# Reading a predicted interface on a universal stress protein

Target, a universal stress protein from *Vagococcus* (possibly one domain of it): MSNSGKYSKILVGVDDSENARRAFFEAAHIAKRNNATLYIVHVVNNIMGYLTEEALSQLQEEGHELCRNLQEQVETIGLKEMIIISEVGSPKQLIAKDLPSIYEVDLLVLGATGKHRLQESVLGSLPHYATSHTDCNVLIVRR

Starting design, a 71-residue minibinder: DDDFDYEIVLKYKGDGVDIQIDEDGFINLTPSILDPDDPTVPFEDEDGDISYIPAYYDSENDTWIVLVSLN

Predicted starting complex, target first:
Amino acid sequence: MSNSGKYSKILVGVDDSENARRAFFEAAHIAKRNNATLYIVHVVNNIMGYLTEEALSQLQEEGHELCRNLQEQVETIGLKEMIIISEVGSPKQLIAKDLPSIYEVDLLVLGATGKHRLQESVLGSLPHYATSHTDCNVLIVRR
Amino acid sequence: DDDFDYEIVLKYKGDGVDIQIDEDGFINLTPSILDPDDPTVPFEDEDGDISYIPAYYDSENDTWIVLVSLN
Repeated sequence: MSNSGKYSKILVGVDDSENARRAFFEAAHIAKRNNATLYIVHVVNNIMGYLTEEALSQLQEEGHELCRNLQEQVETIGLKEMIIISEVGSPKQLIAKDLPSIYEVDLLVLGATGKHRLQESVLGSLPHYATSHTDCNVLIVRR
Repeated sequence: DDDFDYEIVLKYKGDGVDIQIDEDGFINLTPSILDPDDPTVPFEDEDGDISYIPAYYDSENDTWIVLVSLN
């Protein structure tokens, strides 16, 4: 029998916001139910290229620590296939396009602020960008 | 739990998706069959009650979009 439609590779974009934290817990539980790999992704936005090497290193270390803390908070769920990805660049390009393609992700999960509409009315944020530009399924958790 | 509902926006391509809220309040997504002549997404809440939520077709991206309110 085919496991058609089960998700096997789930990517969640995180930052230090409450909405990202809620999205992370939702992604972790979906990954557990699907016996899927969870990719925990943090991107340091350096589109303008003004950050020094020291600033970049500090921000990446902080992002990696954030991801480790989130991973620790769900260890008891029993999801042992968690992969932390720390990148520098454009969050839109990396999270909505490049990383889902590279890792063959079949579900992207993101959090958004509750004051933005997530339907076809695009407001210029990563979650709205993903609904129009990501090739896999996208789940936006908004408060 | 006072001021804000959570909303989810699900964009999917290809096969349809059923949505359930499990007994702990977390989202579960399962594959389903979408009828384009009656495009609704079954949503089962944590009490087991099922409702059918209209899905919007985005022809530019060949995707379906559904919005569900959570509490």

All structures and binding effects described here are computed estimates, not measurements, and only experiments could confirm them.

## The start of strand 1, and Leu29 across from it

Trial 1 makes Glu7Arg + Leu29Phe in the starting design, which is the best design so far. Predicted affinity decreases sharply, so the starting design stays in place. Glu7, on the binder's first strand, pairs backbone to backbone with the target's Arg142 and also forms a salt bridge with it. Leu29, on the third strand, rests against the target's Tyr7. With both replaced, the model finds no clear placement for the binder. A likely reason is charge: an arginine at position 7 would meet the target's Arg142 with like charge. What Leu29Phe contributes can't be separated.

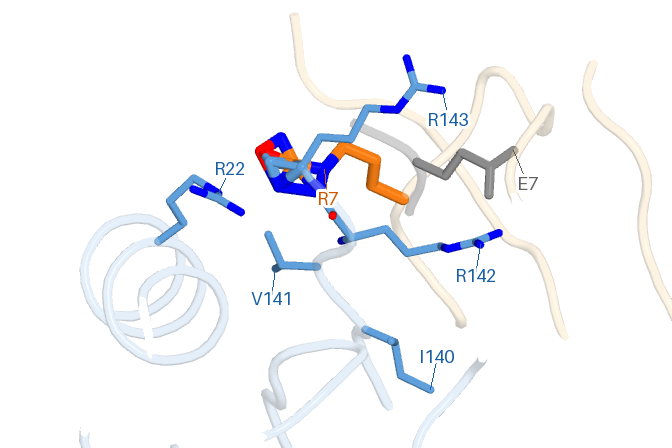
Glu7Arg near the target's Arg22, Arg142 and Arg143, with the old side chain in gray, the new one in orange and the target's residues in blue. Dashes in these pictures mark polar contacts in a single prediction; only those that persist from model to model count as bonds in the text.

Trial 2 pairs Tyr6Leu + Leu29Ser. The combination is predicted to impair binding severely, and neither substitution is kept. Tyr6 lies against the target's Arg22, Val141 and Arg143, while Leu29 touches Tyr7. Once both change, the binder's position becomes uncertain. Leucine lacks tyrosine's aromatic ring and serine is small and polar, so both contacts probably weaken, but the trial doesn't show which loss matters more.

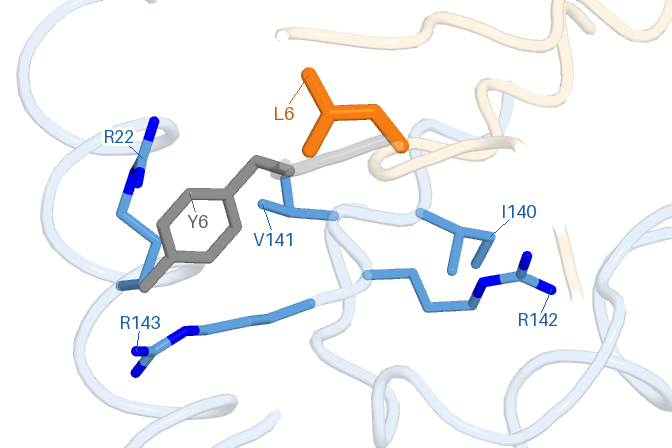
Tyr6Leu near the target's Arg22, Val141 and Arg143, with the variant laid onto the earlier design's pose.

Trial 3 combines Glu7Gln + Phe26Glu + Leu29Gln. Predicted affinity drops by a large margin, and the starting design remains the best. The binder shifts: position 7 now pairs with the target's Ile140 instead of Arg142, and Asp5 takes over the pairing with Arg142. Gln7 still hydrogen-bonds to Arg142, but the salt bridge is gone. Val9 and Lys11 lose their backbone pairings, and Glu26 holds no steady contact where Phe26 had covered the target's Phe25 and His29. The loss of charge at 7 and of the aromatic ring at 26 may both contribute.

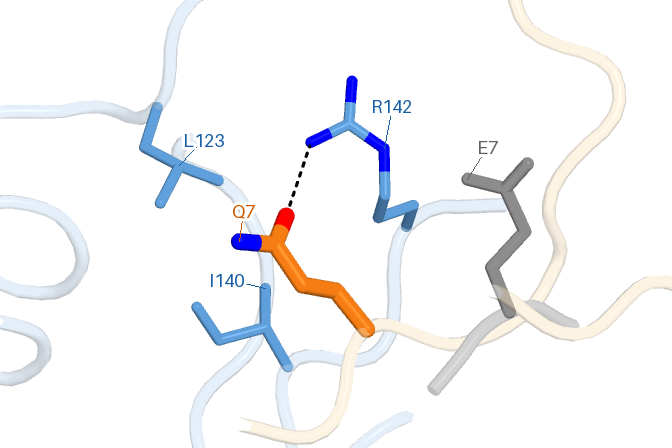
Glu7Gln near the target's Leu123, Ile140 and Arg142, with the old binder laid onto the new pose.

## The middle of strand 1, and strand 3

Trial 4 introduces Val9Tyr + Phe26Asn + Asn28His. It is predicted to impair binding strongly, and the best design so far is unchanged. Val9 pairs with and covers the target's Ile140, Phe26 sits on Phe25 and His29, and Asn28 lies against Arg33. The variant has no well-defined placement. Swapping the greasy Phe26 for polar asparagine is a plausible cause, though three changes at once leave that open.

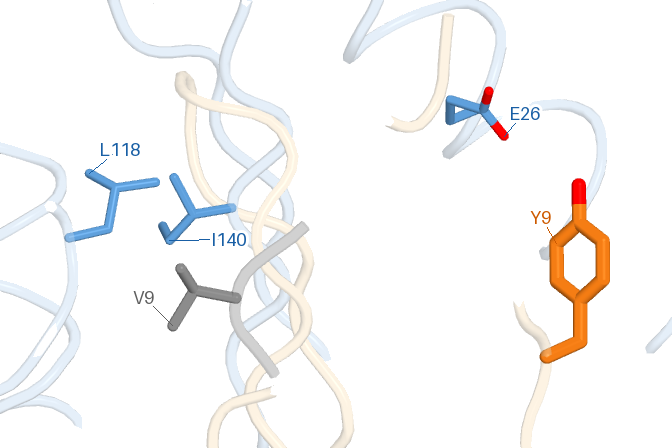
Val9Tyr near the target's Glu26, Leu118 and Ile140, with the variant laid onto the earlier design's pose.

Trial 5 tests Ile27Tyr + Leu70Met. Predicted affinity falls steeply, and both substitutions are dropped. Ile27's backbone hydrogen-bonds to the target's Glu26, and its side chain rests on the same residue. Leu70, near the binder's end, has no lasting contact with the target. The variant's placement is unclear. Tyrosine's greater bulk at position 27 may be hard to fit, but this remains a guess.

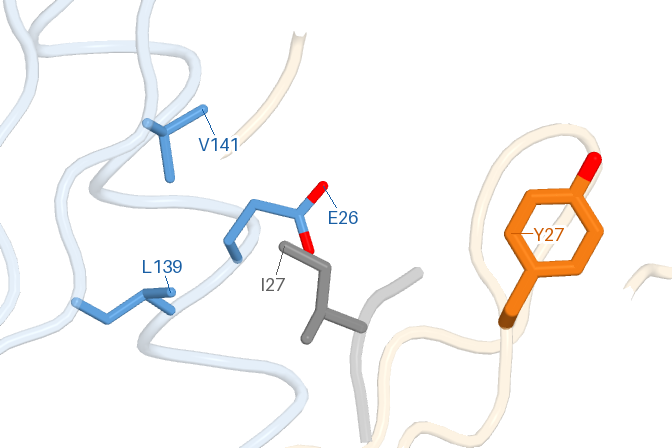
Ile27Tyr near the target's Glu26, Leu139 and Val141, with the variant laid onto the earlier design's pose.

Trial 6 brings together Phe4Gln + Glu7Gln + Lys13His. The result is another large predicted loss of affinity, and the starting design stands. Phe4 makes no steady contact, whereas the backbone of Lys13 hydrogen-bonds to the target's Asn137. The model can't place the variant with any certainty. As in trial 3, glutamine at position 7 removes the negative charge that faces Arg142, which may be part of the reason.

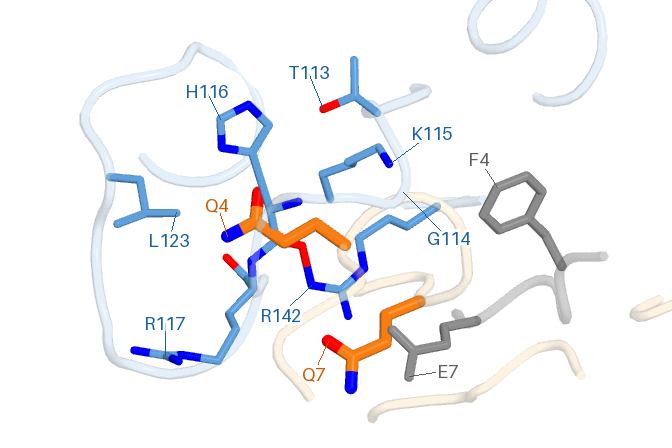
Phe4Gln + Glu7Gln near the target's Lys115, Arg117, Leu123 and Arg142, with the variant laid onto the earlier design's pose.

Trial 7 carries Tyr12Phe + Ile27Leu. Predicted affinity decreases, and the best design so far stays as it was. Position 12 has only a marginal contact with the target's Asn137 before and after. Leu27 keeps the backbone hydrogen bond to Glu26, but its side chain now touches Leu139. Leu29 even gains contacts with Ile30, Asn34 and Leu139. These contacts don't explain the decrease.

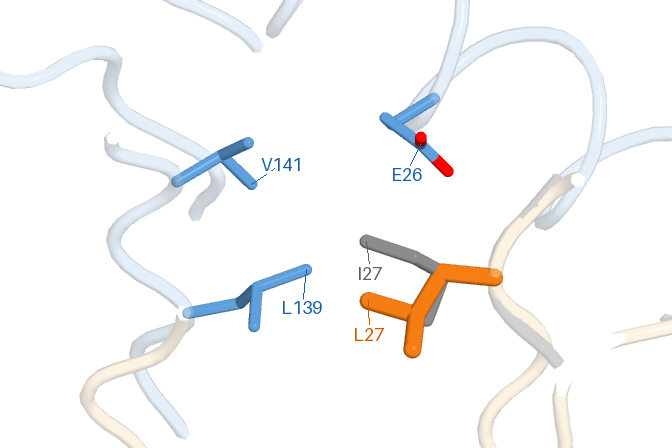
Ile27Leu near the target's Glu26, Leu139 and Val141.

Trial 8 makes Phe26Ser + Leu29Trp. Binding is predicted to be much weaker, so neither change is carried forward. Trp29 reaches the target's Ile30 and Leu139, and Asp3 and Asp5 form salt bridges with Arg143. Against that, the binder shifts, Glu7 and Val9 lose their backbone pairings, and Ser26 has no steady contact. A small polar serine probably can't replace the greasy, aromatic cover of Phe26.

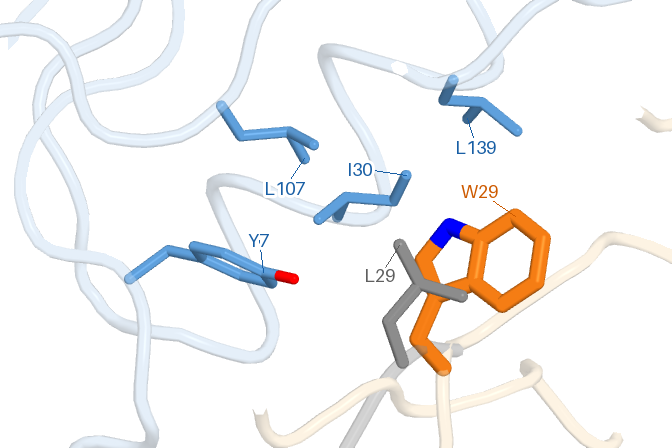
Leu29Trp near the target's Tyr7, Ile30, Leu107 and Leu139.

## Position 9 and the loops

Trial 9 joins Val9Tyr + Thr30Ile. Predicted affinity increases by a large margin, and this variant becomes the best design so far, with both substitutions carried forward. Tyr9 keeps the pairing with the target's Ile140 and adds contact with Thr131. Elsewhere, Tyr6 gains a hydrogen bond to Glu26 and Lys13 touches Cys136. Position 30 has no steady contact in either version. Tyrosine's larger aromatic side chain plausibly covers more of the target than valine's, but Thr30Ile came with it, and Val9Tyr was also present in the sharp loss of trial 4.

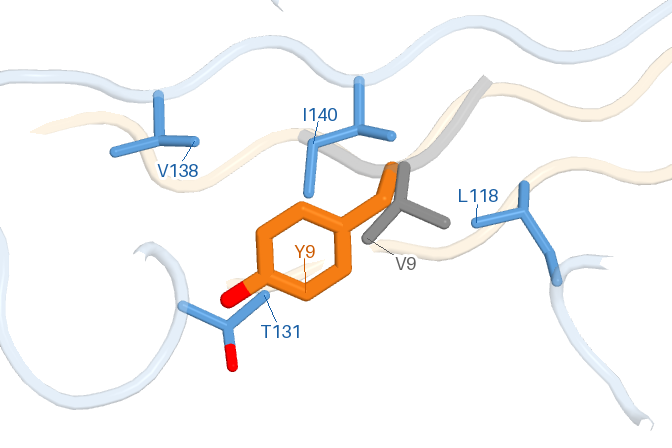
Val9Tyr near the target's Leu118, Thr131, Val138 and Ile140.

Trial 10 places Asp2Pro + Gly14Lys on the new best design. Predicted affinity falls sharply, and that design is retained. Both residues lie in loops and neither has a steady contact with the target, yet the variant loses its clear placement. The contacts offer no explanation.

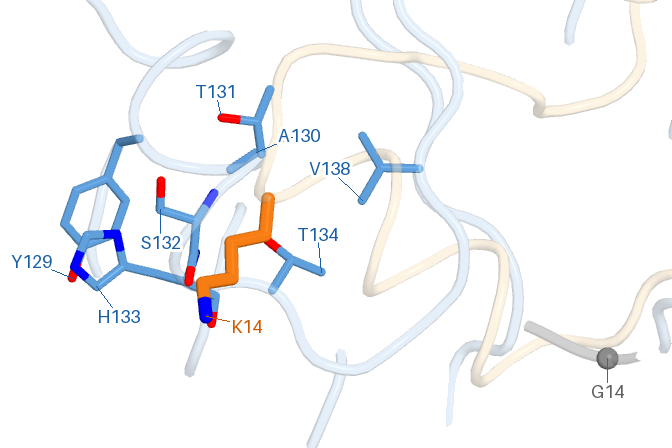
Gly14Lys near the target's Tyr129, Thr131, His133 and Val138, with the variant laid onto the earlier design's pose.

## Tyr6, position 11 and Asn28

Trial 11 contains Tyr6Leu + Lys13Ala + Asn28Lys. It is predicted to impair binding badly, and nothing is kept. Tyr6 now hydrogen-bonds to the target's Arg22 and Glu26, Lys13 touches Cys136, and Asn28 lies against Arg33. The variant has no dependable placement. Leucine can't make tyrosine's side-chain hydrogen bonds, and Lys28 would bring like charge to Arg33, so either could be at fault.

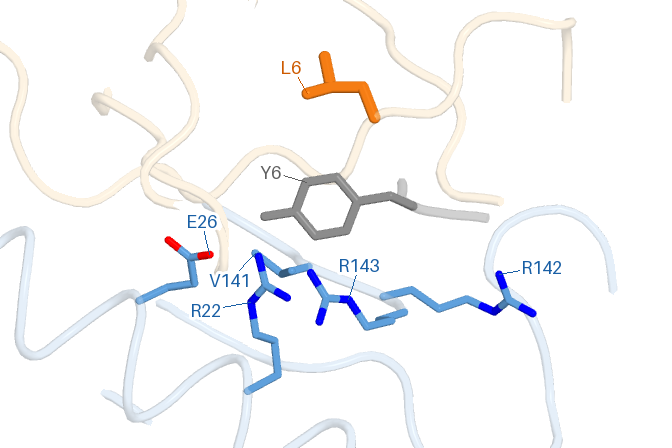
Tyr6Leu near the target's Arg22, Glu26, Val141 and Arg143, with the variant laid onto the earlier design's pose.

Trial 12 applies Asn28Gln + Ser32Ala. The prediction is a large loss of affinity, and the best design so far does not change. Gln28 gains a hydrogen bond to the target's Arg33, and position 32 has no steady contact before or after. Tyr6 loses its contacts with Arg22, and Lys13 lets go of Cys136, while Lys11 gains contacts with Ala130 and Thr131. This mixture doesn't account for so large a drop.

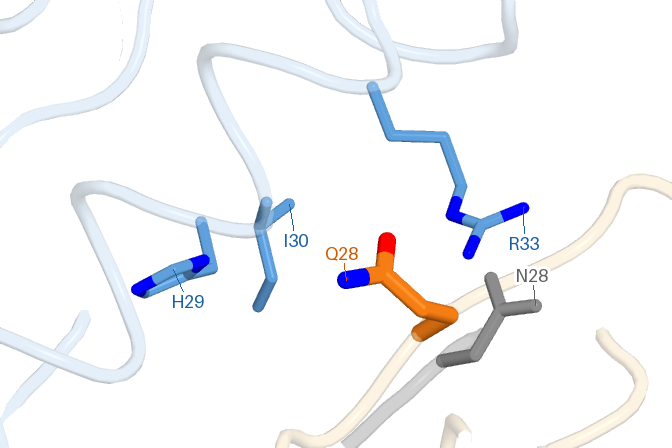
Asn28Gln near the target's His29, Ile30 and Arg33.

Trial 13 repeats that pair with one addition: Lys11Pro + Asn28Gln + Ser32Ala. Predicted affinity increases, and all three substitutions pass into the new best design. Lys11 had paired with the backbone of the target's Val138 and used its side chain to hydrogen-bond to the backbone of Thr134. Pro11 instead rests on Asp135 and Cys136. The binder shifts so that Asp5, Glu7 and Tyr9 pair with Arg142, Ile140 and Val138. Because trial 12 lacked only Lys11Pro, that substitution accounts for the difference between the two outcomes, at least in this company. Proline is poorly suited to the paired backbone contact Lys11 made, which may favor the shifted arrangement.

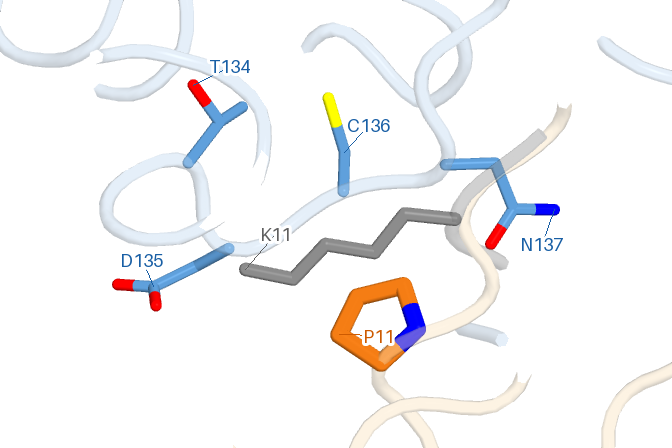
Lys11Pro near the target's Thr134, Asp135, Cys136 and Asn137, with the old binder laid onto the new pose.

## Along strand 1 and its following loop

Trial 14 assembles Tyr9Phe + Leu10Trp + Gly25Ala. Predicted affinity drops heavily, and the best design so far is kept. Tyr9 covers the target's Thr131 and Ile140, Leu10 touches Asn137, and Gly25 only grazes Glu26. The variant's placement is lost. Tryptophan's much greater size at position 10 is one possible cause, but the trial can't single it out.

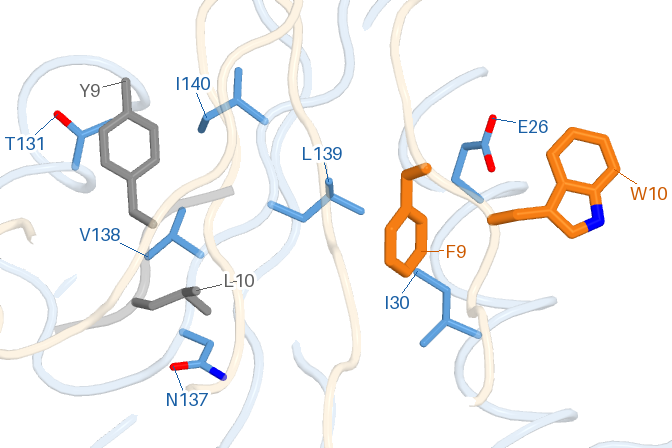
Tyr9Phe + Leu10Trp near the target's Thr131, Asn137, Val138 and Ile140, with the variant laid onto the earlier design's pose.

Trial 15 tries Asp3Gln + Pro11Leu + Gln20Asn. The change is predicted to impair binding greatly, and none of it is carried forward. Leu11 pairs with the target's Val138 again and touches Thr131, leaving Asp135 and Cys136. The strand returns to its earlier pairing, and Tyr6 loses its contact with Glu26. Positions 3 and 20 have little or no contact in either version. Losing proline may be what lets the older pairing return.

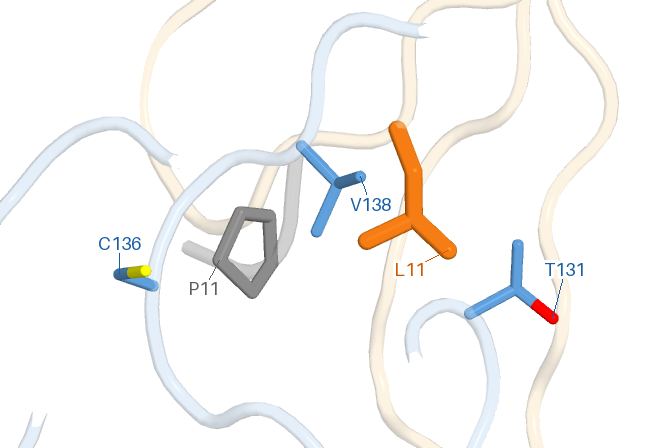
Pro11Leu near the target's Thr131, Cys136 and Val138, with the old binder laid onto the new pose.

Trial 16 couples Tyr9Phe + Phe26Asp. Predicted affinity decreases, and the best design so far holds. Phe9 keeps Tyr9's contacts with the target's Thr131 and Ile140, keeps the pairing with Val138 and adds side-chain contact there. Asp26, however, gives up the cover over Phe25 and His29 and sits near Glu26. Repulsion between these like charges is the likelier reason for the loss.

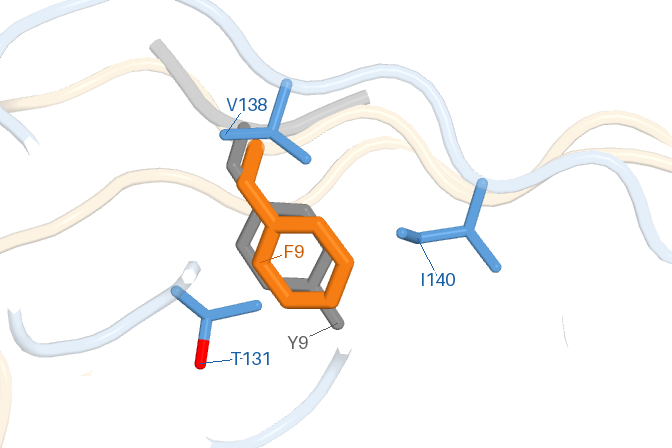
Tyr9Phe near the target's Thr131, Val138 and Ile140.

Trial 17 holds Glu7Trp + Tyr9Pro + Leu10Val. Binding is predicted to weaken severely, and all three are set aside. Glu7 pairs with the target's Ile140 and keeps its salt bridge to Arg142, and Tyr9 pairs with Val138. No clear placement survives the changes. Tryptophan has no negative charge to offer Arg142, which probably hurts, though its neighbors changed too.

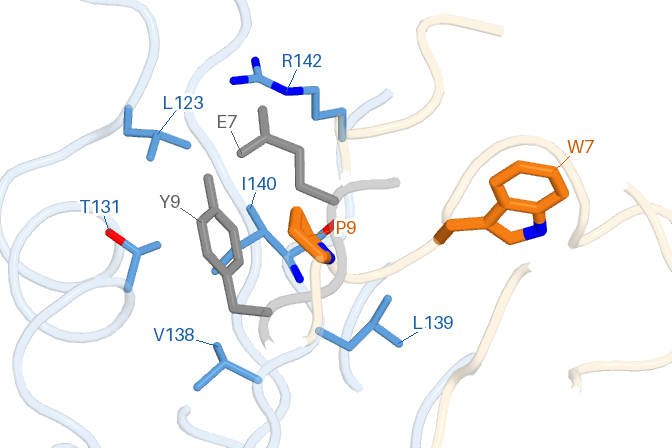
Glu7Trp + Tyr9Pro near the target's Leu123, Val138, Ile140 and Arg142, with the variant laid onto the earlier design's pose.

## Position 28, and Tyr6 with Pro11

Trial 18 uses Asp2Pro + Gln28Asn. Predicted affinity is essentially unchanged, so the best design so far remains. Gln28 touches the target's His29 and Arg33, whereas the shorter Asn28 keeps only Arg33. Leu29 gains contact with Leu107, and position 2 still touches nothing steadily. Asparagine and glutamine are both polar and uncharged, which may be why the exchange costs so little.

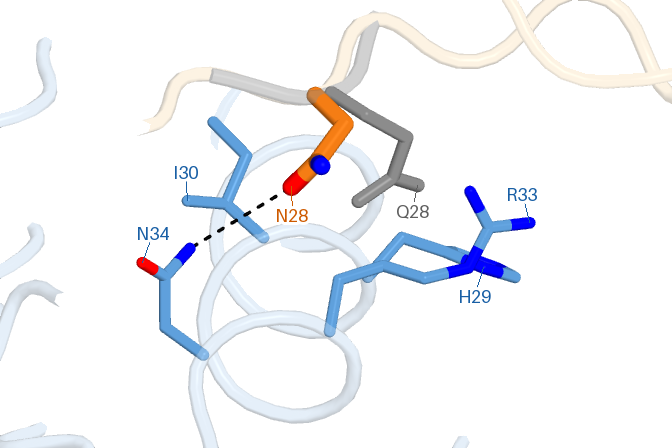
Gln28Asn near the target's His29, Ile30, Arg33 and Asn34.

Trial 19 sets Tyr6Trp + Pro11Val. Predicted affinity decreases sharply, and neither substitution is adopted. Trp6 leaves the target's Glu26, Leu139 and Val141 for a different patch that includes Ala112, Val122 and Leu123. Val11, like Leu11 before it, pairs with Val138, and the strand returns to its older pairing. Tryptophan's larger side chain may not fit Tyr6's site, but the change at position 11 is an equally good suspect.

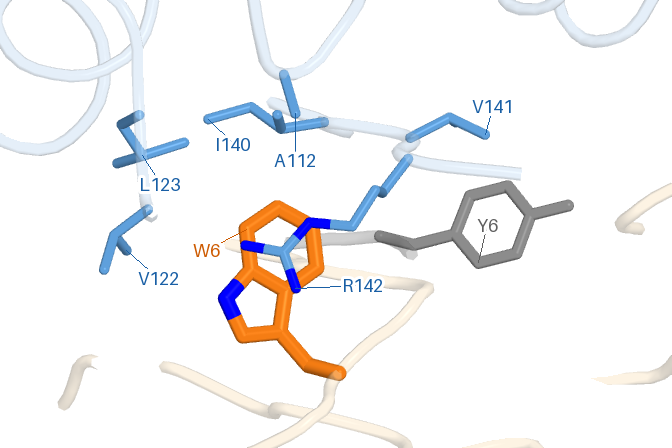
Tyr6Trp near the target's Ala112, Val122, Leu123, Ile140 and Arg142, with the old binder laid onto the new pose.

## The best design, and what this target wants

The best design of the run is the one from trial 13, which carries Val9Tyr + Lys11Pro + Thr30Ile + Asn28Gln + Ser32Ala. Its predicted affinity is far above that of the starting design: DDDFDYEIYLPYKGDGVDIQIDEDGFIQLIPAILDPDDPTVPFEDEDGDISYIPAYYDSENDTWIVLVSLN

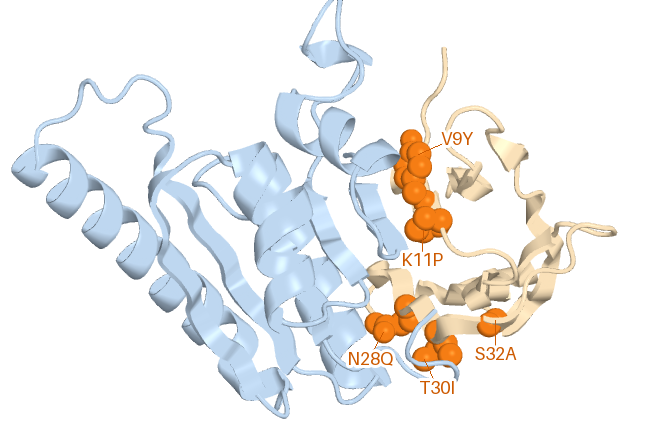
The whole final complex, with the target in pale blue, the binder in pale orange and the side chains that differ from the start as orange spheres.

The predictions favor a binder whose first strand pairs with the target's edge strand, from Val138 to Arg142. At position 7 they favor a negative charge facing the target's Arg142: arginine, glutamine and tryptophan all appear in sharp losses, though never alone. Position 6 seems to want tyrosine, which can both cover the target and hydrogen-bond to Glu26. Leucine and tryptophan fared badly there, again always in company.

Position 9 suits a large aromatic residue over Thr131 and Ile140. Tyrosine was part of the biggest gain, and phenylalanine kept the contacts, but neither was tested alone. At position 11, proline has the clearest support, since adding it turned a losing pair into a winning trio. Leucine and valine both came with a return to the older pairing and a large loss.

On strand 3, position 26 calls for a greasy aromatic side chain over Phe25 and His29. Glutamate, asparagine, serine and aspartate all accompanied losses, and a negative charge near the target's Glu26 looks especially unwise. Position 28, beside Arg33, accepts glutamine or asparagine, while lysine and histidine appeared only in failing combinations. Leucine at position 29 is best left alone, because every replacement came with a sharp loss, although other contact residues changed each time.

Finally, a lack of contact doesn't make a position safe to change. Asp2Pro was harmless alongside Gln28Asn but part of a sharp loss alongside Gly14Lys, so the predictions favor caution in the loop at position 14 as well.